Nanobody substitutions against a Kribbella sigma-70 region 4 protein

The target is an RNA polymerase sigma-70 region 4 domain-containing protein from Kribbella.

Target sequence: MSYDRALVEHLLPTLWDPGAVYGVPVPTAPPADMPKGSTNKKEGNVLFAHLADIRAGWFETDLTDNERRALLLRFGLDWTESEIATNQGTSQSRISVRLYTGVGKIVAQLNGGEFVEDAA

Starting nanobody, numbered sequentially rather than by an antibody scheme: QVQLVESGGGSAQPGGSLRLSCAVSGSDFSISMAGWFRQAPGKQRELVARISARRGKINYADSVKGRFTISRDNGWNTVYLQSNSLKPEDSAVYYCNVMELDDENLLILQYWGQGTQVTVSS

Predicted starting complex, target first:
């Protein structure tokens, strides 16, 4: 278990953005001109584990609907915090806290269920 | 049922141009983002260009920046990719992608076209 906020924030867009390295599985066999078990196998396995973990974290973490919506808008659609605040009828500073709390909950879920930091 | 149909692909000479179109039909939902991806044989699918509906923010792959232009009509019924100064390495199947926010179910729905082949002579 080695997830922190920065890693979770880098992985969240992969849930929705096909250009964020998510999409095509790494083949189990290399191309014919490469040795079996060749380069990038270890890095590819770590990437798949991260992609699987962030997907599980997204669905398994007990986020409120407002936290889930804010994260989806911020990381899936690249909305600014001000735009999310308008959508949720609140202030940008409340959205900043909501995003921080949501990411923190996901980090805790991925690291075994302990909430690492609350947005106090 | 949202359907995406690409057109405008084909063969070109190096330095030539093609205009790809993606016709979007059947949507009752607002498009949040649209893009073009491409995939050459034996390679991973890669982003070519993307445009956000809300801010009009545009992103291009470094390999096409300055040569390709993504655009759309006012109603988002058609998304375009103007592909200029074509090179043999631009040869690929080009796919249109559209993302739609399903706010009620807290989902981002993605739709893909079936692709259009672009072939640039070497």
């Amino acid at each position: 278990m080695s997830y922190d906020r920065a890693l979770v924030e880098h992985l969240l867009p992969t849930l929705w953005d096909p250009g964020a390295v998510y999409g095509v599985p790494v083949p189990t066999a290399p191309p014919a001109d490469m040795p079996k078990g060749s380069t990038n196998k270890k890095e590819g396995n770590v990437l798949f584990a991260h992609l699987a973990d962030i997907r599980a974290g997204w669905f398994e973490t007990d986020l409120t609907d407002n936290e889930r919506r804010a994260l989806l808008l911020r990381f899936g659609l690249d909305w600014t915090e001000s735009e999310i605040a308008t959508n949720q009828g609140t202030s940008q500073s409340r959205i900043s806290v909501r995003l921080y709390t949501g990411v923190g909950k996901i980090v805790a879920q991925l690291n075994g269920g302990e909430f690492v930091e609350d947005a106090a | 049922q949202v359907q995406l149909v690409e057109s405008g692909g084909g063969s070109a000479q190096p330095g030539g141009s093609l205009r790809l179109s993606c016709a979007v039909s059947g949507s009752d939902f607002s498009i949040s983002m649209a893009g073009w991806f491409r995939q050459a044989p034996g390679k991973q699918r890669e982003l070519v260009a993307r445009i956000s509906a809300r801010r009009g923010k545009i992103n291009y792959a470094d390999s096409v920046k300055g040569r390709f232009t993504i655009s759309r009509d006012n109603g988002w019924n058609t998304v375009y990719l103007q592909s200029n100064s074509l090179k043999p390495e631009d040869s690929a199947v080009y796919y249109c992608n559209v993302m739609e926010l399903d706010d009620e179910n807290l989902l981002i729905l993605q739709y893909w076209g079936q692709g259009t082949q672009v072939t640039v002579s070497s």

Every structure and outcome here is a prediction, and none rests on a binding measurement.

The first variant is S32V/N97E. Binder Ser32, in CDR1, rests against target Leu77, while Asn97 in CDR3 has no steady contact. The pair is predicted to be strongly deleterious. No reliable complex emerges, so contacts cannot explain the loss, though a charge at the base of CDR3 may disturb the loop.

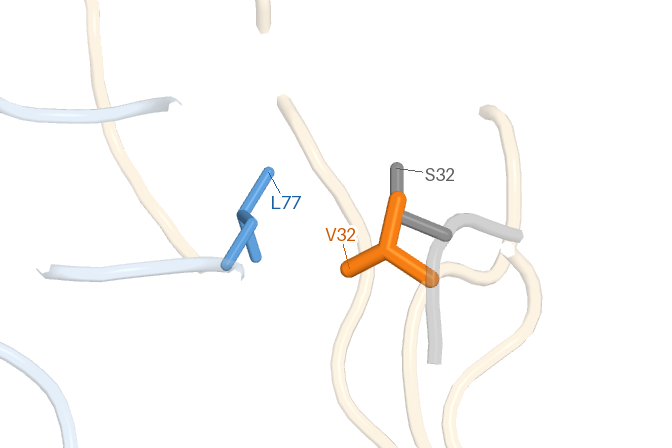
S32V beside target Leu77, with the old side chain gray, the new one orange and the target blue. Each close-up shows one of several predicted models, with close polar atoms joined by dashes; only those that persist from model to model count as bonds in the text.

R50N/M99Y replaces CDR2 Arg50, which forms a salt bridge with target Asp17, and CDR3 Met99, which lies against target Trp16. The result is a large predicted loss, with no dependable binding mode. Asparagine cannot keep the ion pair, and a rigid tyrosine may not fit where methionine bends. Either could be responsible.

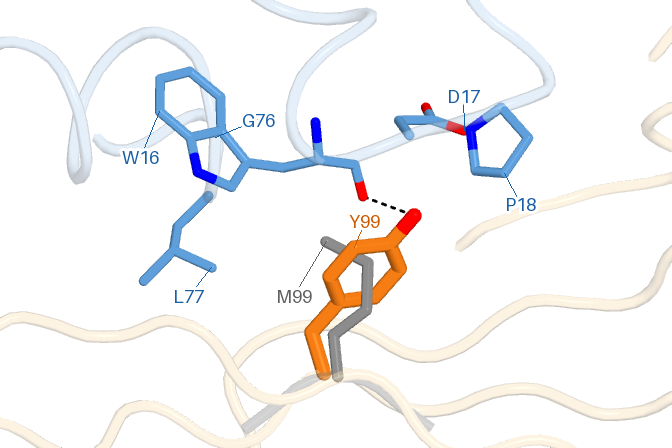
M99Y with target Trp16, Asp17, Pro18, Gly76 and Leu77.

N97D/L106Y alters two CDR3 residues: the noncontacting Asn97, and Leu106, which lies along target Asp65, Arg68 and Arg69. It is predicted to be strongly deleterious, and the binder cannot be placed with confidence. Both acidic replacements of Asn97 accompany large losses, which suggests that the site dislikes negative charge, although neither is tested alone.

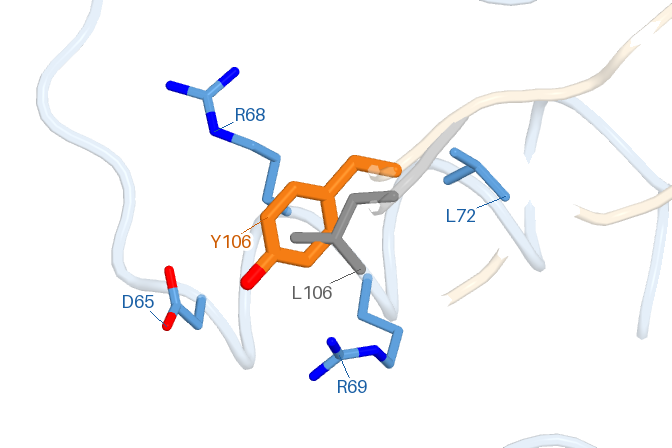
L106Y with target Asp65, Arg68, Arg69 and Leu72.

L101F/L106F makes two CDR3 leucines aromatic. Leu101 touches target Leu73 and Leu77, and Leu106 covers the helical surface around target Arg68. The combination is predicted to be neutral, so the starting design remains the template, the running best on which variants are built. Phe101 additionally reaches target Arg69 and Leu72, while Phe106 keeps leucine's partners. Both rings appear to fit, with effects that are either small or offsetting.

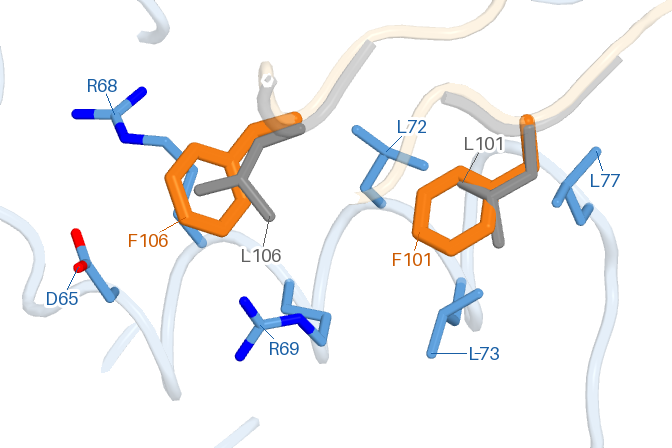
L101F/L106F with target Asp65, Arg68, Arg69, Leu72, Leu73 and Leu77.

S32T/L101G/L107I changes binder Ser32 and Leu101, which both meet target Leu77, and CDR3 Leu107, which only grazes target Leu72. A large loss is predicted, and the geometry of the complex is uncertain. Glycine removes a hydrophobic side chain and may loosen the loop, making it a likely but unproven cause.

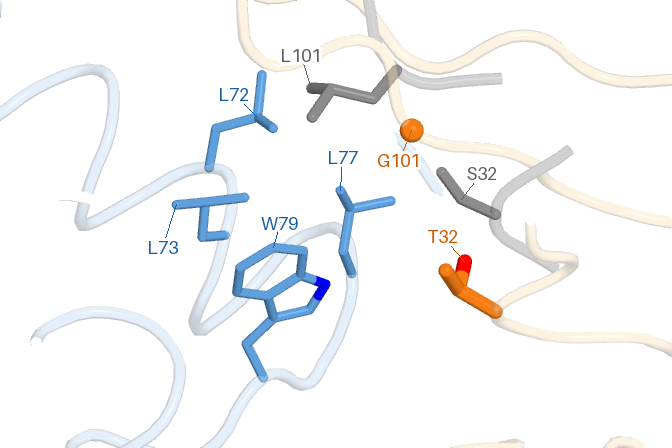
S32T/L101G with target Leu72, Leu73, Leu77 and Trp79.

R55D/L101F changes binder Leu101, beside target Leu73 and Leu77, and reverses a charge in CDR2. There Arg55 forms salt bridges with target Asp78 and Glu83 and a hydrogen bond to the Asp78 backbone. This variant is predicted to be beneficial and becomes the template. Phe101 again spans target Arg69, Leu72, Leu73 and Leu77. Asp55, however, sits near the like charge of target Glu83, and binder Arg50 loses its bridge to target Asp17. Broader hydrophobic packing may outweigh these costs, but the same ring appears in the neutral variant, so the contacts do not fully explain the gain.

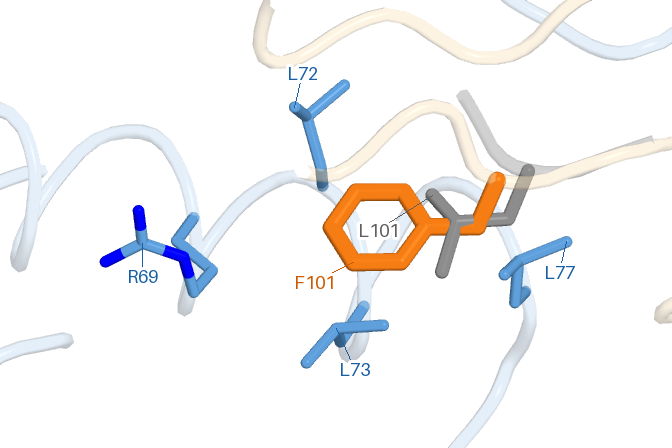
L101F with target Arg69, Leu72, Leu73 and Leu77.

L106M/I108F replaces binder Leu106, on the helix around target Arg68, and CDR3 Ile108, which nestles among target Trp16, Leu72, Gly76 and Leu77. The prediction is a large loss, without a trustworthy complex. The hollow that holds isoleucine may be too small for a ring, though the methionine could also contribute.

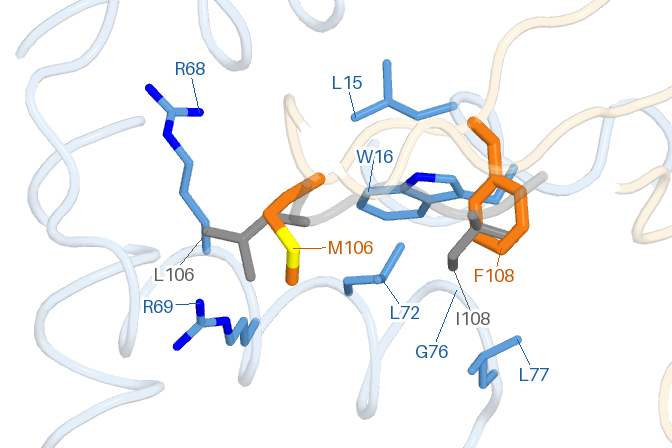
L106M/I108F with target Leu15, Trp16, Arg68, Arg69, Leu72, Gly76 and Leu77.

K57R/L107R introduces two arginines. In the current template, CDR2 Lys57 has no persistent partner and binder Leu107 just brushes target Leu72. The pair gives a predicted gain and is carried forward. Arg57 forms a salt bridge with target Asp78 and a hydrogen bond to its backbone, while Arg107 stays marginal. A guanidinium group can engage several oxygens at once, so Arg57 is the likelier contributor, although it is not tested separately.

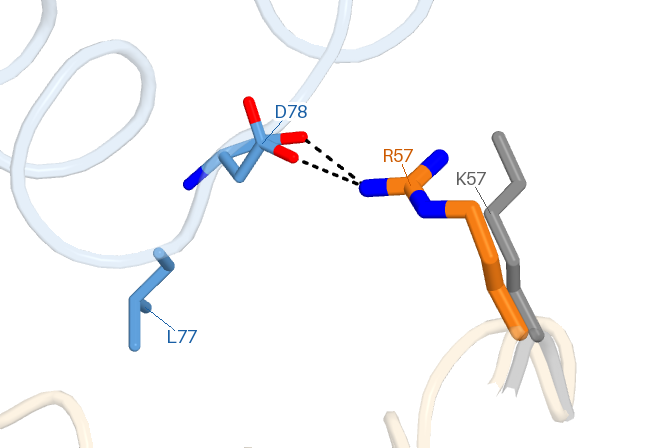
K57R with target Leu77 and Asp78.

R57Q/L106P exchanges binder Arg57, the partner of target Asp78, and binder Leu106, which covers target Asp65, Arg68 and Arg69. It is predicted to be strongly deleterious, and no clear binding mode remains. Glutamine lacks the charge for a salt bridge, and proline may distort CDR3. The two effects cannot be separated.

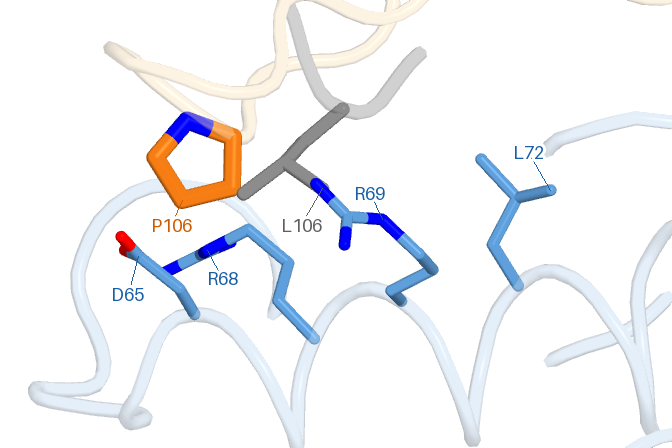
L106P with target Asp65, Arg68, Arg69 and Leu72.

R54K/D103N/I108V involves both CDR2 and CDR3. Binder Arg54 lies on target Trp79 and pairs with Glu83, binder Asp103 pairs with target Arg69, and binder Ile108 fills the hollow beside target Trp16. The outcome is a large predicted loss. Lys54 keeps arginine's contacts, but Asn103 trades the salt bridge for hydrogen bonds, and Val108 reaches only Trp16. The binder shifts, so that its Leu106 leaves target Asp65 and Arg68, its Met99 leaves target Leu77, and its Gln110 meets target Pro18. An underfilled hollow and a missing ion pair plausibly unseat CDR3.

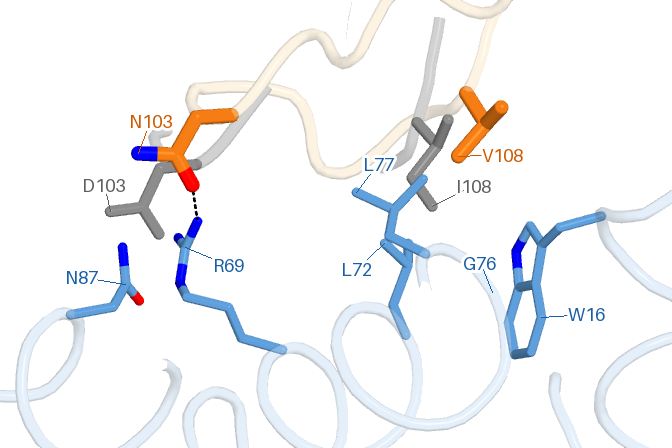
D103N/I108V with target Trp16, Arg69, Leu72, Gly76, Leu77 and Asn87.

M99H/F101L/R107I lies wholly in CDR3. Met99 now rests on target Leu77, Phe101 spans target Arg69 and the neighboring leucines, and Arg107 skims target Leu72. This combination is predicted to be strongly deleterious, with no reliable placement. Leucine at 101 is compatible with the starting complex, so suspicion falls on the polar histidine beside a hydrophobic surface, perhaps compounded by losing the phenyl ring.

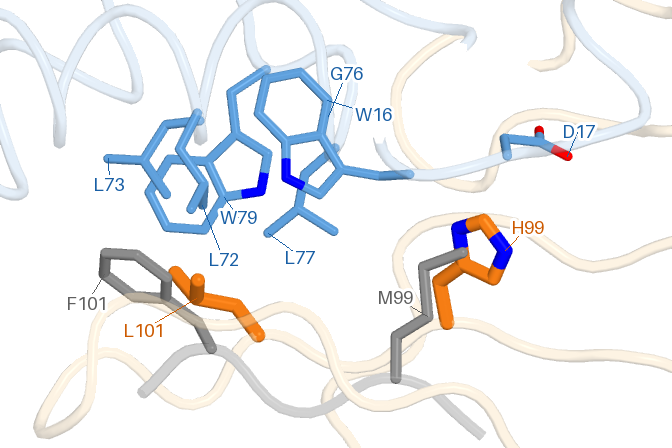
M99H/F101L with target Trp16, Asp17, Leu72, Leu73, Gly76, Leu77 and Trp79.

F101I/L106I puts isoleucine in place of binder Phe101, on target Arg69 and the leucine patch, and binder Leu106, near target Arg68. A loss is predicted. Ile106 retains leucine's partners, whereas Ile101 touches only target Leu77. Reduced coverage of the patch is the probable reason.

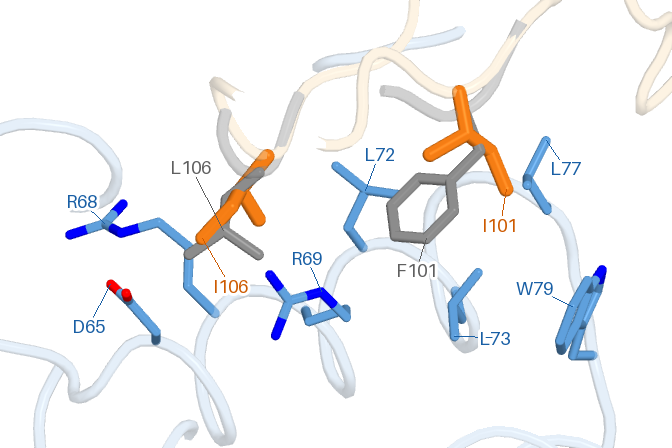
F101I/L106I with target Asp65, Arg68, Arg69, Leu72, Leu73, Leu77 and Trp79.

D28I/S52I/R54V makes three polar sites hydrophobic. CDR1 Asp28 and CDR2 Ser52 have no lasting contacts, while binder Arg54 lies on target Trp79 and bridges to Glu83. The variant is predicted to be beneficial and becomes the template. Ile52 now leans on target Asp78, Val54 still touches target Trp79 and Glu83, and Ile28 remains without a partner. Glu83 also gains a salt bridge to binder Arg57 and contact with binder Asp55. CDR2 seems to fit more closely, with Arg57 taking over the ion pair, but no single substitution can be credited.

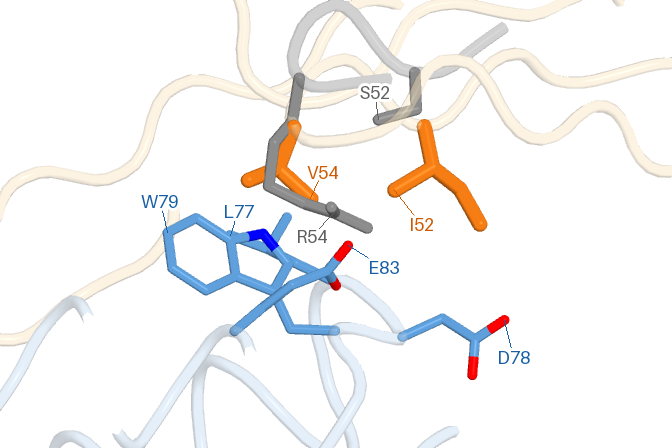
S52I/R54V with target Leu77, Asp78, Trp79 and Glu83.

D103W/I108F places aromatic rings at binder Asp103, the partner of target Arg69, and binder Ile108, in the hollow by target Trp16. The predicted loss is large, and the binder's position is unresolved. Tryptophan cannot form the salt bridge, and this second loss with Phe108 is consistent with a tight hollow.

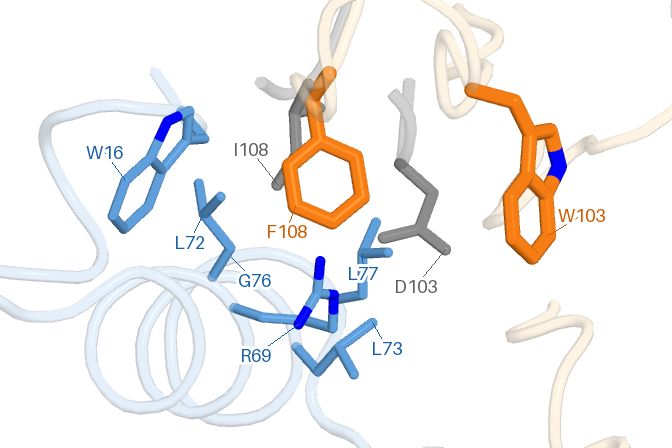
D103W/I108F, overlaid on the template's pose, with target Trp16, Arg69, Leu72, Leu73, Gly76 and Leu77.

D55Q/F101R changes binder Asp55, next to target Glu83, and binder Phe101, on target Arg69 and the leucine patch. It is predicted to be strongly deleterious. Gln55 gains hydrogen bonds to target Ser82 and Thr86, and Arg101 still touches the leucines. However, the salt bridges from binder Asp103 to target Arg69 and from binder Arg57 to target Asp78 disappear. A positive charge on a hydrophobic patch, close to Arg69, probably costs more than the new hydrogen bonds return.

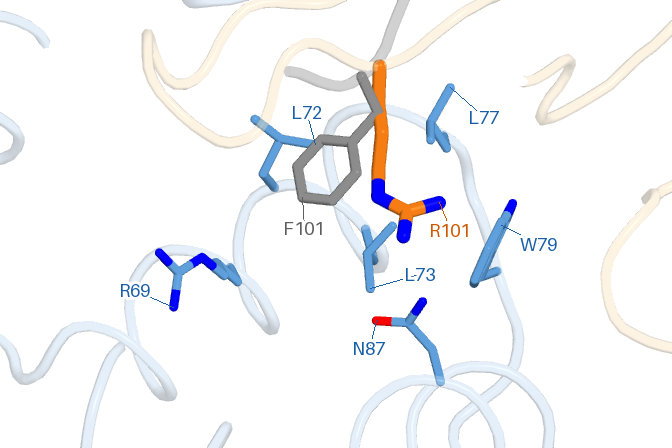
F101R with target Arg69, Leu72, Leu73, Leu77, Trp79 and Asn87.

The best design carries D28I/S52I/R54V/R55D/K57R/L101F/L107R and shows a large predicted gain over the start. Its interface is modelled with confidence and includes the bridge from binder Arg50 to target Asp17 once more.

Final nanobody: QVQLVESGGGSAQPGGSLRLSCAVSGSIFSISMAGWFRQAPGKQRELVARIIAVDGRINYADSVKGRFTISRDNGWNTVYLQSNSLKPEDSAVYYCNVMEFDDENLRILQYWGQGTQVTVSS

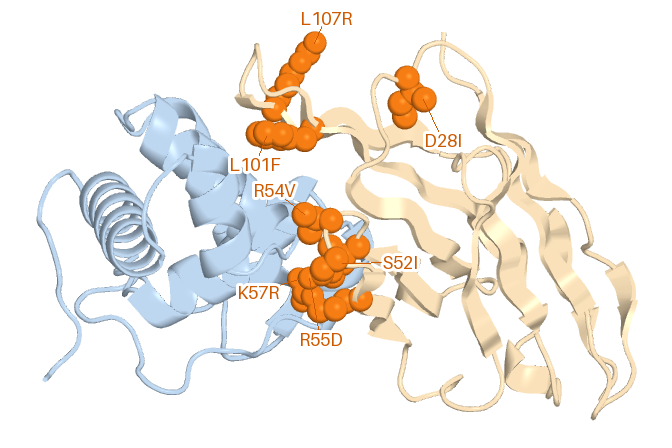
The final complex, with the target pale blue, the binder pale orange and the substituted side chains as orange spheres.

The predictions favor a binder whose CDR3 covers target Trp16, Leu72, Leu73 and Leu77 with hydrophobic side chains: methionine at 99, phenylalanine at 101 and isoleucine at 108. Beside these, they favor aspartate at 103 facing target Arg69 and leucine at 106, where phenylalanine also appears tolerated. In CDR2, the preferred pattern is arginine at 50 and 57 for target Asp17, Asp78 and Glu83, with branched hydrophobic residues at 52 and 54. Binder Asp55 is retained, but its own value is uncertain.

Because every variant combines substitutions, these preferences are inferences. With that caution, the predictions disfavor an acidic residue at binder position 97, a ring at 99, a smaller or positive side chain at 101, loss of the charge at 103, proline at 106, and either enlarging or shrinking Ile108.